# Designing a minibinder against a class D beta-lactamase

The target is a class D beta-lactamase from a Xanthomonadales bacterium.

Target sequence: MFRASLNDSLRISAIEQVEFLRRLADGKLPFSEGAQETVRRITIVEAAPGWILHAKTGWATHGAADGKADLGWVVGWLERDGRRWFYALNIDMPDPADAAKRLPLARRLLADIGAFGQRP

Starting binder sequence: MSRFRFDKKAGKAYTANGEELSLRIERDSDGNPVFIIEGPVPYRDDEPEPVYVRLVLYPLEEN

Predicted structure:
């Protein structure tokens, strides 16, 4: 009775989220361009000369029966130099206060990869 | 500036602070490669318990 597929299900959901965001950014969802532009704009959480960071946070109470940690997530993309860097981050949240870590961790990991660029 | 390292052959990724994370390459529904990076990452110096993360990225590649 081993459930290796739980990790697979979480991974698949995150991949599907970045696929959805890619289509949103490209204007390829089945909504008006005005509606898609509005969603793109309201997801902006930070902007600077040279880049724009998009993010949407979420919270899933999953398997809560015996003290299993909730799942926090943040999905989005970074726009830089006409290119887009799509991401989805999941974190375990054994404490509700961990929800505040979602965006700072995503931002830090993206910065570590060099997504924001290293120089002007 | 900190550097994140990918070692696709070993299936590992390393954060700027040297944390070792697993790296897998999966495919989206269109067949595009996607990096799956997961493992424990420290949040703050005064917080001893690391945060377990799973990060999904499209490869940042330019022709």
């Amino acid at each position: 009775m081993f459930r290796a597929s739980l990790n697979d299900s979480l991974r698949i959901s995150a991949i599907e989220q970045v696929e959805f965001l890619r289509r949103l950014a490209d204007g390829k969802l089945p909504f008006s361009e005005g509606a898609q532009e509005t969603v793109r704009r309201i997801t902006i959480v930070e902007a600077a000369p040279g880049w724009i960071l998009h993010a949407k946070t979420g919270w899933a109470t999953h398997g809560a029966a015996d003290g299993k940690a909730d799942l926090g997530w943040v999905v989005g993309w970074l726009e830089r130099d006409g290119r887009r860097w799509f991401y989805a981050l999941n974190i375990d949240m054994p404490d509700p206060a961990d929800a505040a870590k979602r965006l700072p961790l995503a931002r830090r990991l993206l910065a570590d990869i060099g997504a924001f660029g290293q120089r002007p | 500036m900190s550097r994140f390292r990918f070692d696709k052959k070993a299936g590992k990724a390393y954060t700027a602070n040297g944390e070792e994370l697993s790296l897998r390459i999966e495919r989206d529904s269109d067949g595009n490669p996607v990096f799956i990076i997961e493992g424990p990452v420290p949040y703050r110096d005064d917080e001893p318990e690391p945060v377990y993360v799973r990060l999904v990225l499209y490869p940042l590649e330019e022709n």

Every structure and binding effect described here is predicted by computation, not measured.

## The face toward target R11 and R22

The first mutant changes the binder from R to F at position 24 and N to H at position 32. Binder R24 sits on a strand near the like-charged target R11, while binder N32 only grazes target R22.

Predicted affinity is essentially unchanged, so the starting design remains the current lead. F24 rests against target R11, and H32 stays marginal. The repulsion is gone, but so is the salt bridge from binder E26 to target R11, so gains and losses may cancel.

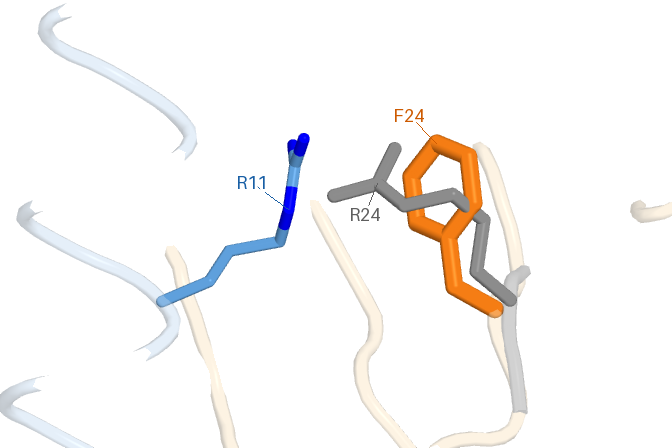
R to F at position 24 beside target R11, with the old side chain gray, the new one orange and the target blue. Here and below, any dashes link polar atoms that lie close in one sampled model; some don't hold up in repeat predictions, and the text doesn't count them.

Next come E to D at position 26 and D to E at position 30. On its strand, E26 pairs with target R11 and touches target I15. The loop residue D30 forms salt bridges with target R22 and R23.

The predicted effect is neutral, and neither substitution is kept. D26 retains both partners, while E30 pairs only with target R23. With the charges preserved, side-chain length seems to matter little.

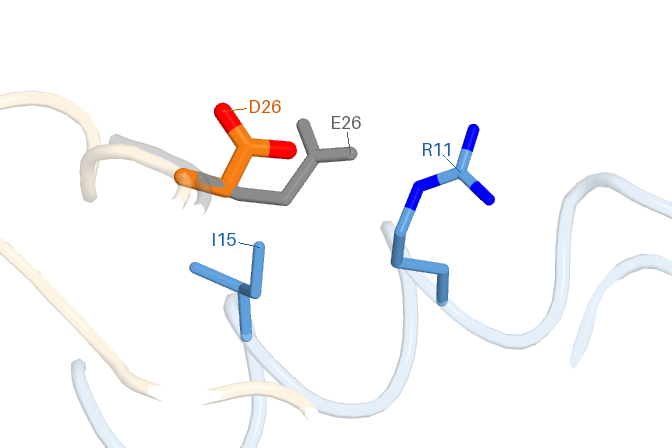
E to D at position 26, with target R11 and I15.

## The pairing strand and its surroundings

V to A at position 56 alters the binder strand that pairs with the target's sheet. V56 has a backbone hydrogen bond to target A88, and its side chain meets A14, I15 and V18 on a target helix.

Predicted binding holds level, and the lead stands. A56 keeps the hydrogen bond and the contact with target A14. Binder V34 now touches target I15 and V18, which may make up for the smaller side chain.

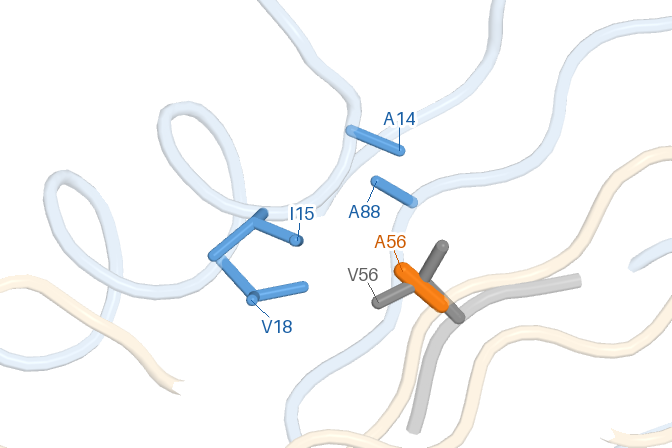
V to A at position 56, with target A14, I15, V18 and A88.

On the same strand, a mutant combines R to P at position 54 with L to I at position 55. R54 shares a backbone hydrogen bond with target N90, and L55 lies against target L89 and L109.

Predicted affinity falls sharply, and the mutant is discarded. The complex cannot be modelled reliably, so its contacts are unknown. Proline lacks an amide hydrogen and fits poorly in strands, making disrupted pairing a likely cause, although I55 may contribute.

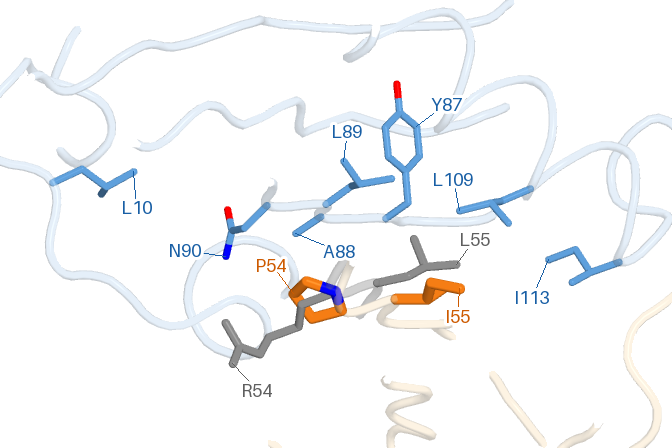
R to P at position 54 and L to I at position 55, with target residues including L89, N90 and L109.

Another mutant carries R to D at position 24 and D to Y at position 28. R24 faces the positive target R11, while D28, on the same strand, pairs with target R22 but lies against the negative target E19.

There is no clear predicted gain or loss, and the lead is retained. D24 forms a salt bridge with target R11, and Y28 contacts target I15 and E19. These benefits may be offset by the loss of D28's salt bridge and of the hydrogen bonds from binder S29 to target E19.

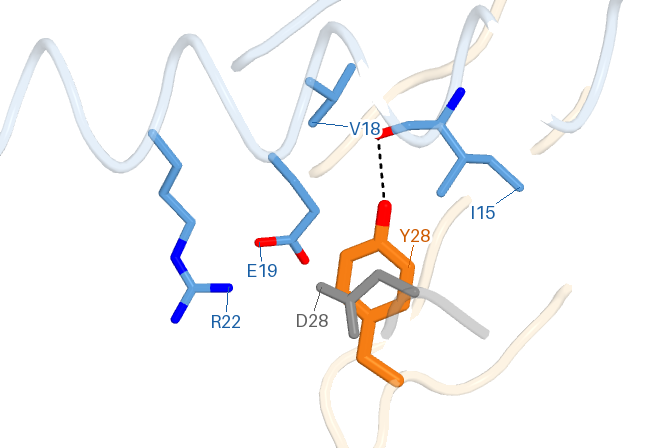
D to Y at position 28, with target I15, V18, E19 and R22.

L to I at position 60 changes the loop after the pairing strand, where leucine touches target W85 and I113.

The mutant is a comparable predicted binder and is set aside. I60 reaches the same residues, suggesting that the two isomers serve about equally here.

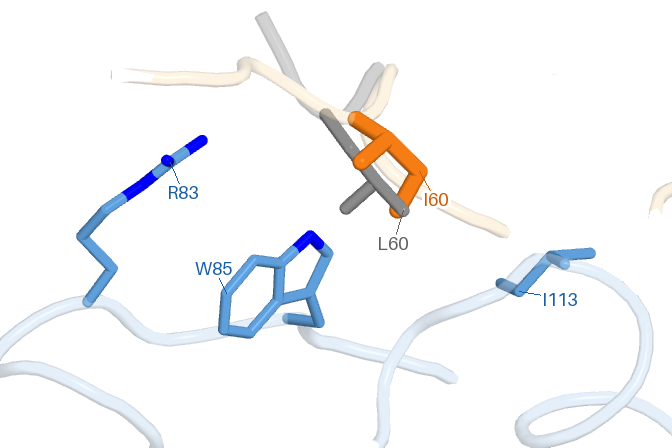
L to I at position 60, with target R83, W85 and I113.

R to T at position 24 is then paired with R to K at position 54. R24 lies near target R11, and R54 bonds to the backbone of target N90.

Predicted affinity hardly moves, leaving the lead in place. T24 has no lasting target contact, and binder E26 again loses its salt bridge. K54 preserves the backbone bond, consistent with this position needing a regular strand backbone more than arginine itself.

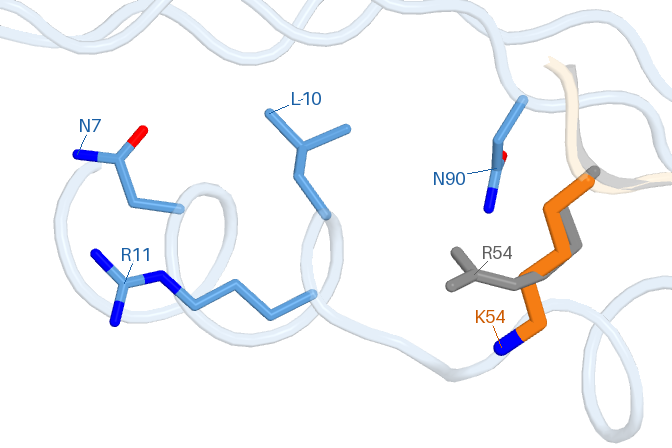
R to K at position 54, with target N7, L10, R11 and N90.

The next mutant alters both ends of the pairing strand, with Y to R at position 52 and Y to M at position 58. Y52 has a backbone bond to target D92. Y58 lies against target V18, R22 and F86, hydrogen-bonding to that arginine and to the F86 backbone.

Predicted affinity rises, and this mutant becomes the current lead. R52 only brushes the target, while M58 keeps tyrosine's packing partners and backbone bond. Binder S29 gains a hydrogen bond to target R23, and binder P59 replaces L60 against target W85. Flexible methionine may let the nearby loops settle, but the two substitutions cannot be credited separately.

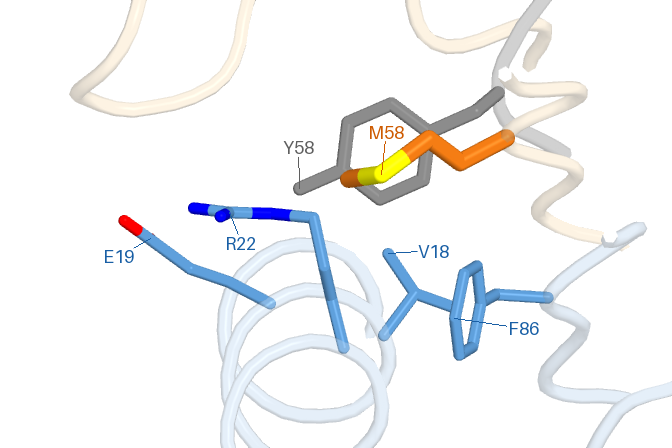
Y to M at position 58, with target V18, E19, R22 and F86.

## The loops beside the target's helices

F to M at position 4 changes a loop near the binder's N terminus. In the current lead, F4 rests on target D112 and I113, at the end of a helix.

This substitution is predicted to improve binding and is carried forward. M4 keeps both contacts, and the backbones of binder M4 and A16 now hydrogen-bond to target D112. A slimmer, more flexible hydrophobic side chain plausibly helps the binder fit around the helix end.

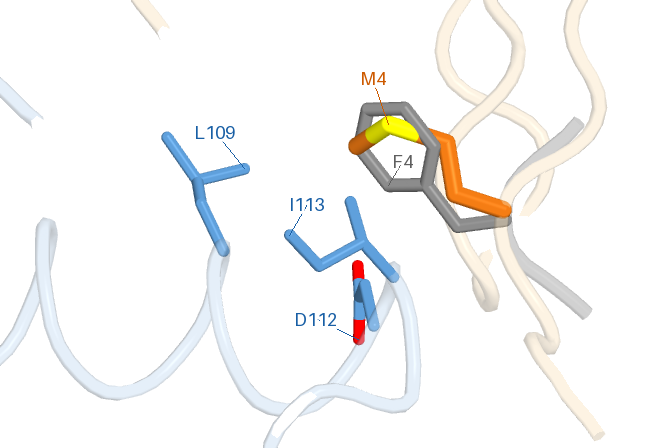
F to M at position 4, with target L109, D112 and I113.

D to E at position 30 now comes with P to K at position 42. D30 pairs with target R22 and R23, while the backbone of P42, in another loop, hydrogen-bonds to target R108.

The predicted effect is negligible, and both are dropped. E30 keeps only the salt bridge to target R22. K42 preserves the bond to target R108, which apparently does not require proline.

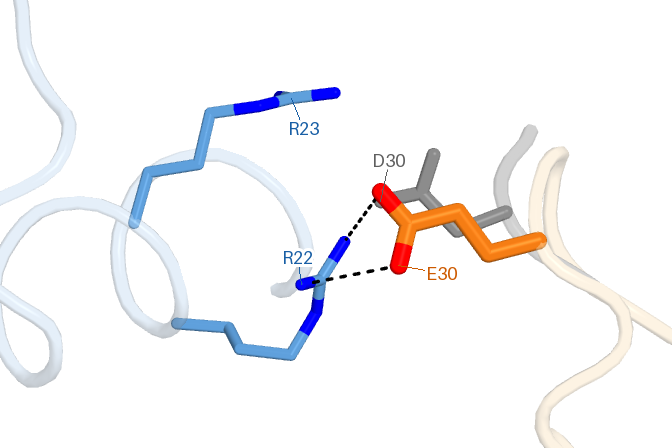
D to E at position 30, with target R22 and R23.

The following mutant has D to I at position 28 and Y to E at position 43. D28 touches target E19 and pairs with target R22, and the loop residue Y43 lies on target K101 and L105.

Predicted binding is much as before, so the lead stays. I28 still touches target E19, and E43 contacts target K101 and P104 without forming a salt bridge. Relief of repulsion at position 28 may again be balanced by losing its salt bridge and the hydrogen bonds of binder S29.

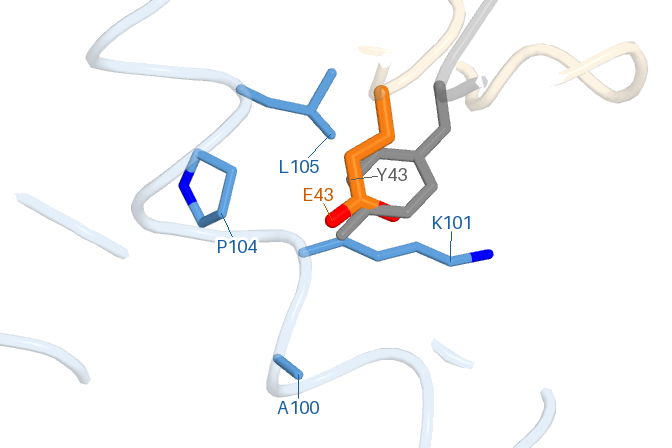
Y to E at position 43, with target A100, K101, P104 and L105.

Now consider M to E at position 4 with Y to V at position 43. M4 engages target D112 and I113, while Y43 meets target K101 and L105.

The result is a predicted loss, and the lead is unchanged. V43 keeps tyrosine's partners, but E4 no longer holds on to the target, and binder E47 loses its salt bridge to target K101. Glutamate probably suits neither the acidic D112 nor the hydrophobic I113 of the target, though valine may share the blame.

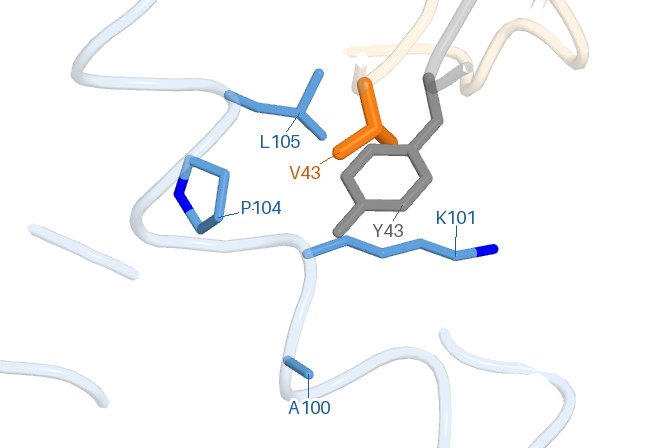
Y to V at position 43, with target A100, K101, P104 and L105.

## The binder's sheet and flanking loops

V to A at position 56 returns, together with L to P at position 60. V56 touches target A14, I15 and V18. In the current lead, L60 lies along target R83, R84 and W85, with a backbone bond to R84.

This mutant is a better predicted binder and becomes the current lead. A56 keeps its contact with target A14 and its backbone bond to target A88, while binder V34 and I36 cover target V18 and I15, respectively. P60 retains leucine's packing without the hydrogen bond. Alanine alone is neutral in the starting design, so proline may help by stiffening the loop, but its effect is not isolated.

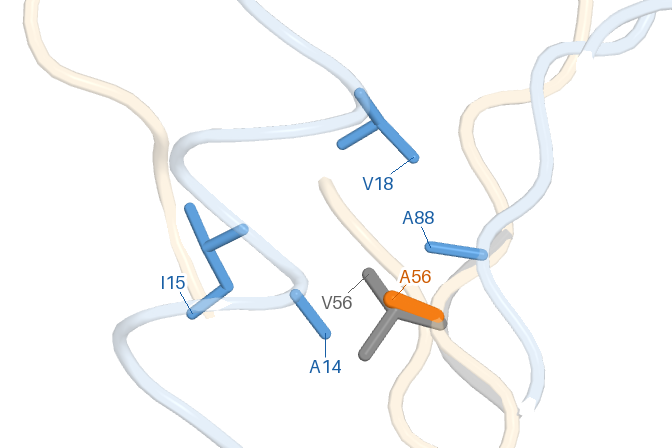
V to A at position 56, with target A14, I15, V18 and A88.

Two strand substitutions follow: I to Y at position 36 and R to I at position 52. I36 contacts target I15, whereas R52 only skims target N90, I91 and D92.

Predicted affinity stays about level, and neither is adopted. Y36 lies against target R11 instead, and I52 remains peripheral. One contact seems simply to replace another.

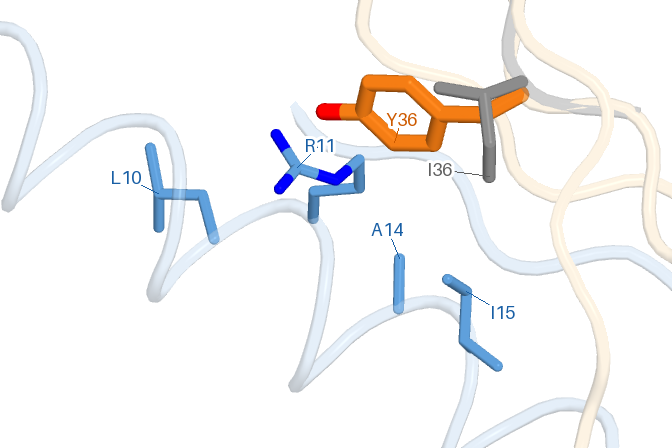
I to Y at position 36, with target L10, R11, A14 and I15.

In the N-terminal loop, S to N at position 2 accompanies M to F at position 4. S2 hydrogen-bonds to the backbone of target I113, and M4 sits against target D112 and I113.

The pair is predicted to impair binding and is rejected. N2 makes no stable contact, and binder A16 loses its bond to target D112. F4 keeps methionine's contacts and adds target L109, so its own contacts do not explain the loss. The missing hydrogen bonds may do so, and both substitutions could contribute.

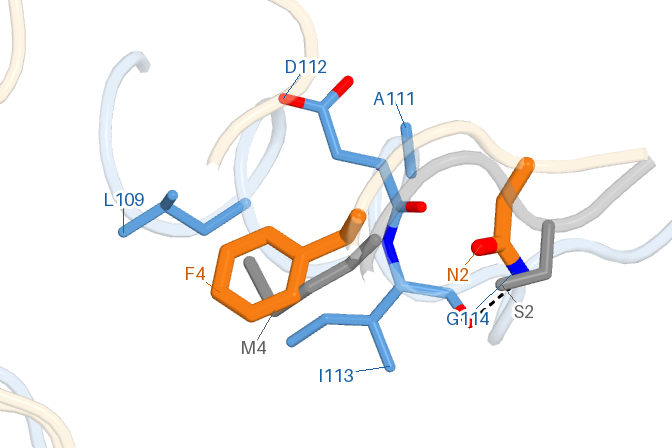
M to F at position 4 and S to N at position 2, with target residues including L109, D112 and I113.

Another mutant joins N to E at position 17 with P to L at position 60. The loop residue N17 scarcely reaches target R108, while P60 rests along target R83, R84 and W85.

The predicted effect is negative, and the lead is kept. E17 finds no steady partner, and L60 touches only target W85. This fits the idea that proline holds its loop against the target, although E17 may also carry a cost.

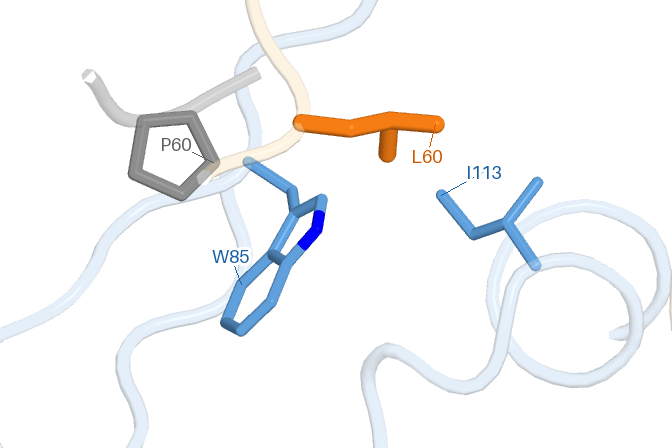
P to L at position 60, with the old binder laid onto the new pose beside target W85 and I113.

## The interface as a whole

The best design overall is: MSRMRFDKKAGKAYTANGEELSLRIERDSDGNPVFIIEGPVPYRDDEPEPVRVRLALMPPEEN

It carries F to M at position 4, Y to R at position 52, V to A at position 56, Y to M at position 58 and L to P at position 60. It is a far better predicted binder than the starting design, and its interface is modelled with confidence.

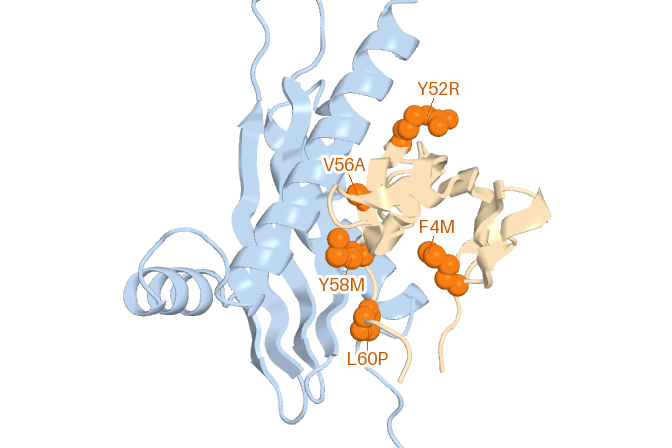
The final complex, with the target pale blue, the binder pale orange and side chains that differ from the start as orange spheres.

The predictions favor an unbroken binder strand whose positions 54, 56 and 58 make backbone bonds to target N90, A88 and F86. Hydrophobic side chains at binder positions 51, 53, 55 and 57 cover the target's sheet and adjoining helix. Alanine suffices at position 56 when neighbors cover target I15 and V18. Methionine at 58 and proline at 60 belong to favored combinations, though neither is tested alone.

At target D112 and I113, the predictions prefer methionine to phenylalanine at binder position 4, probably supported by a hydrogen-bonding serine at position 2. Changing the charges that face target R11, E19 and R22 brings no clear predicted benefit. The substitutions to avoid, each inferred from a double mutant, are proline within the pairing strand and an acidic residue at position 4.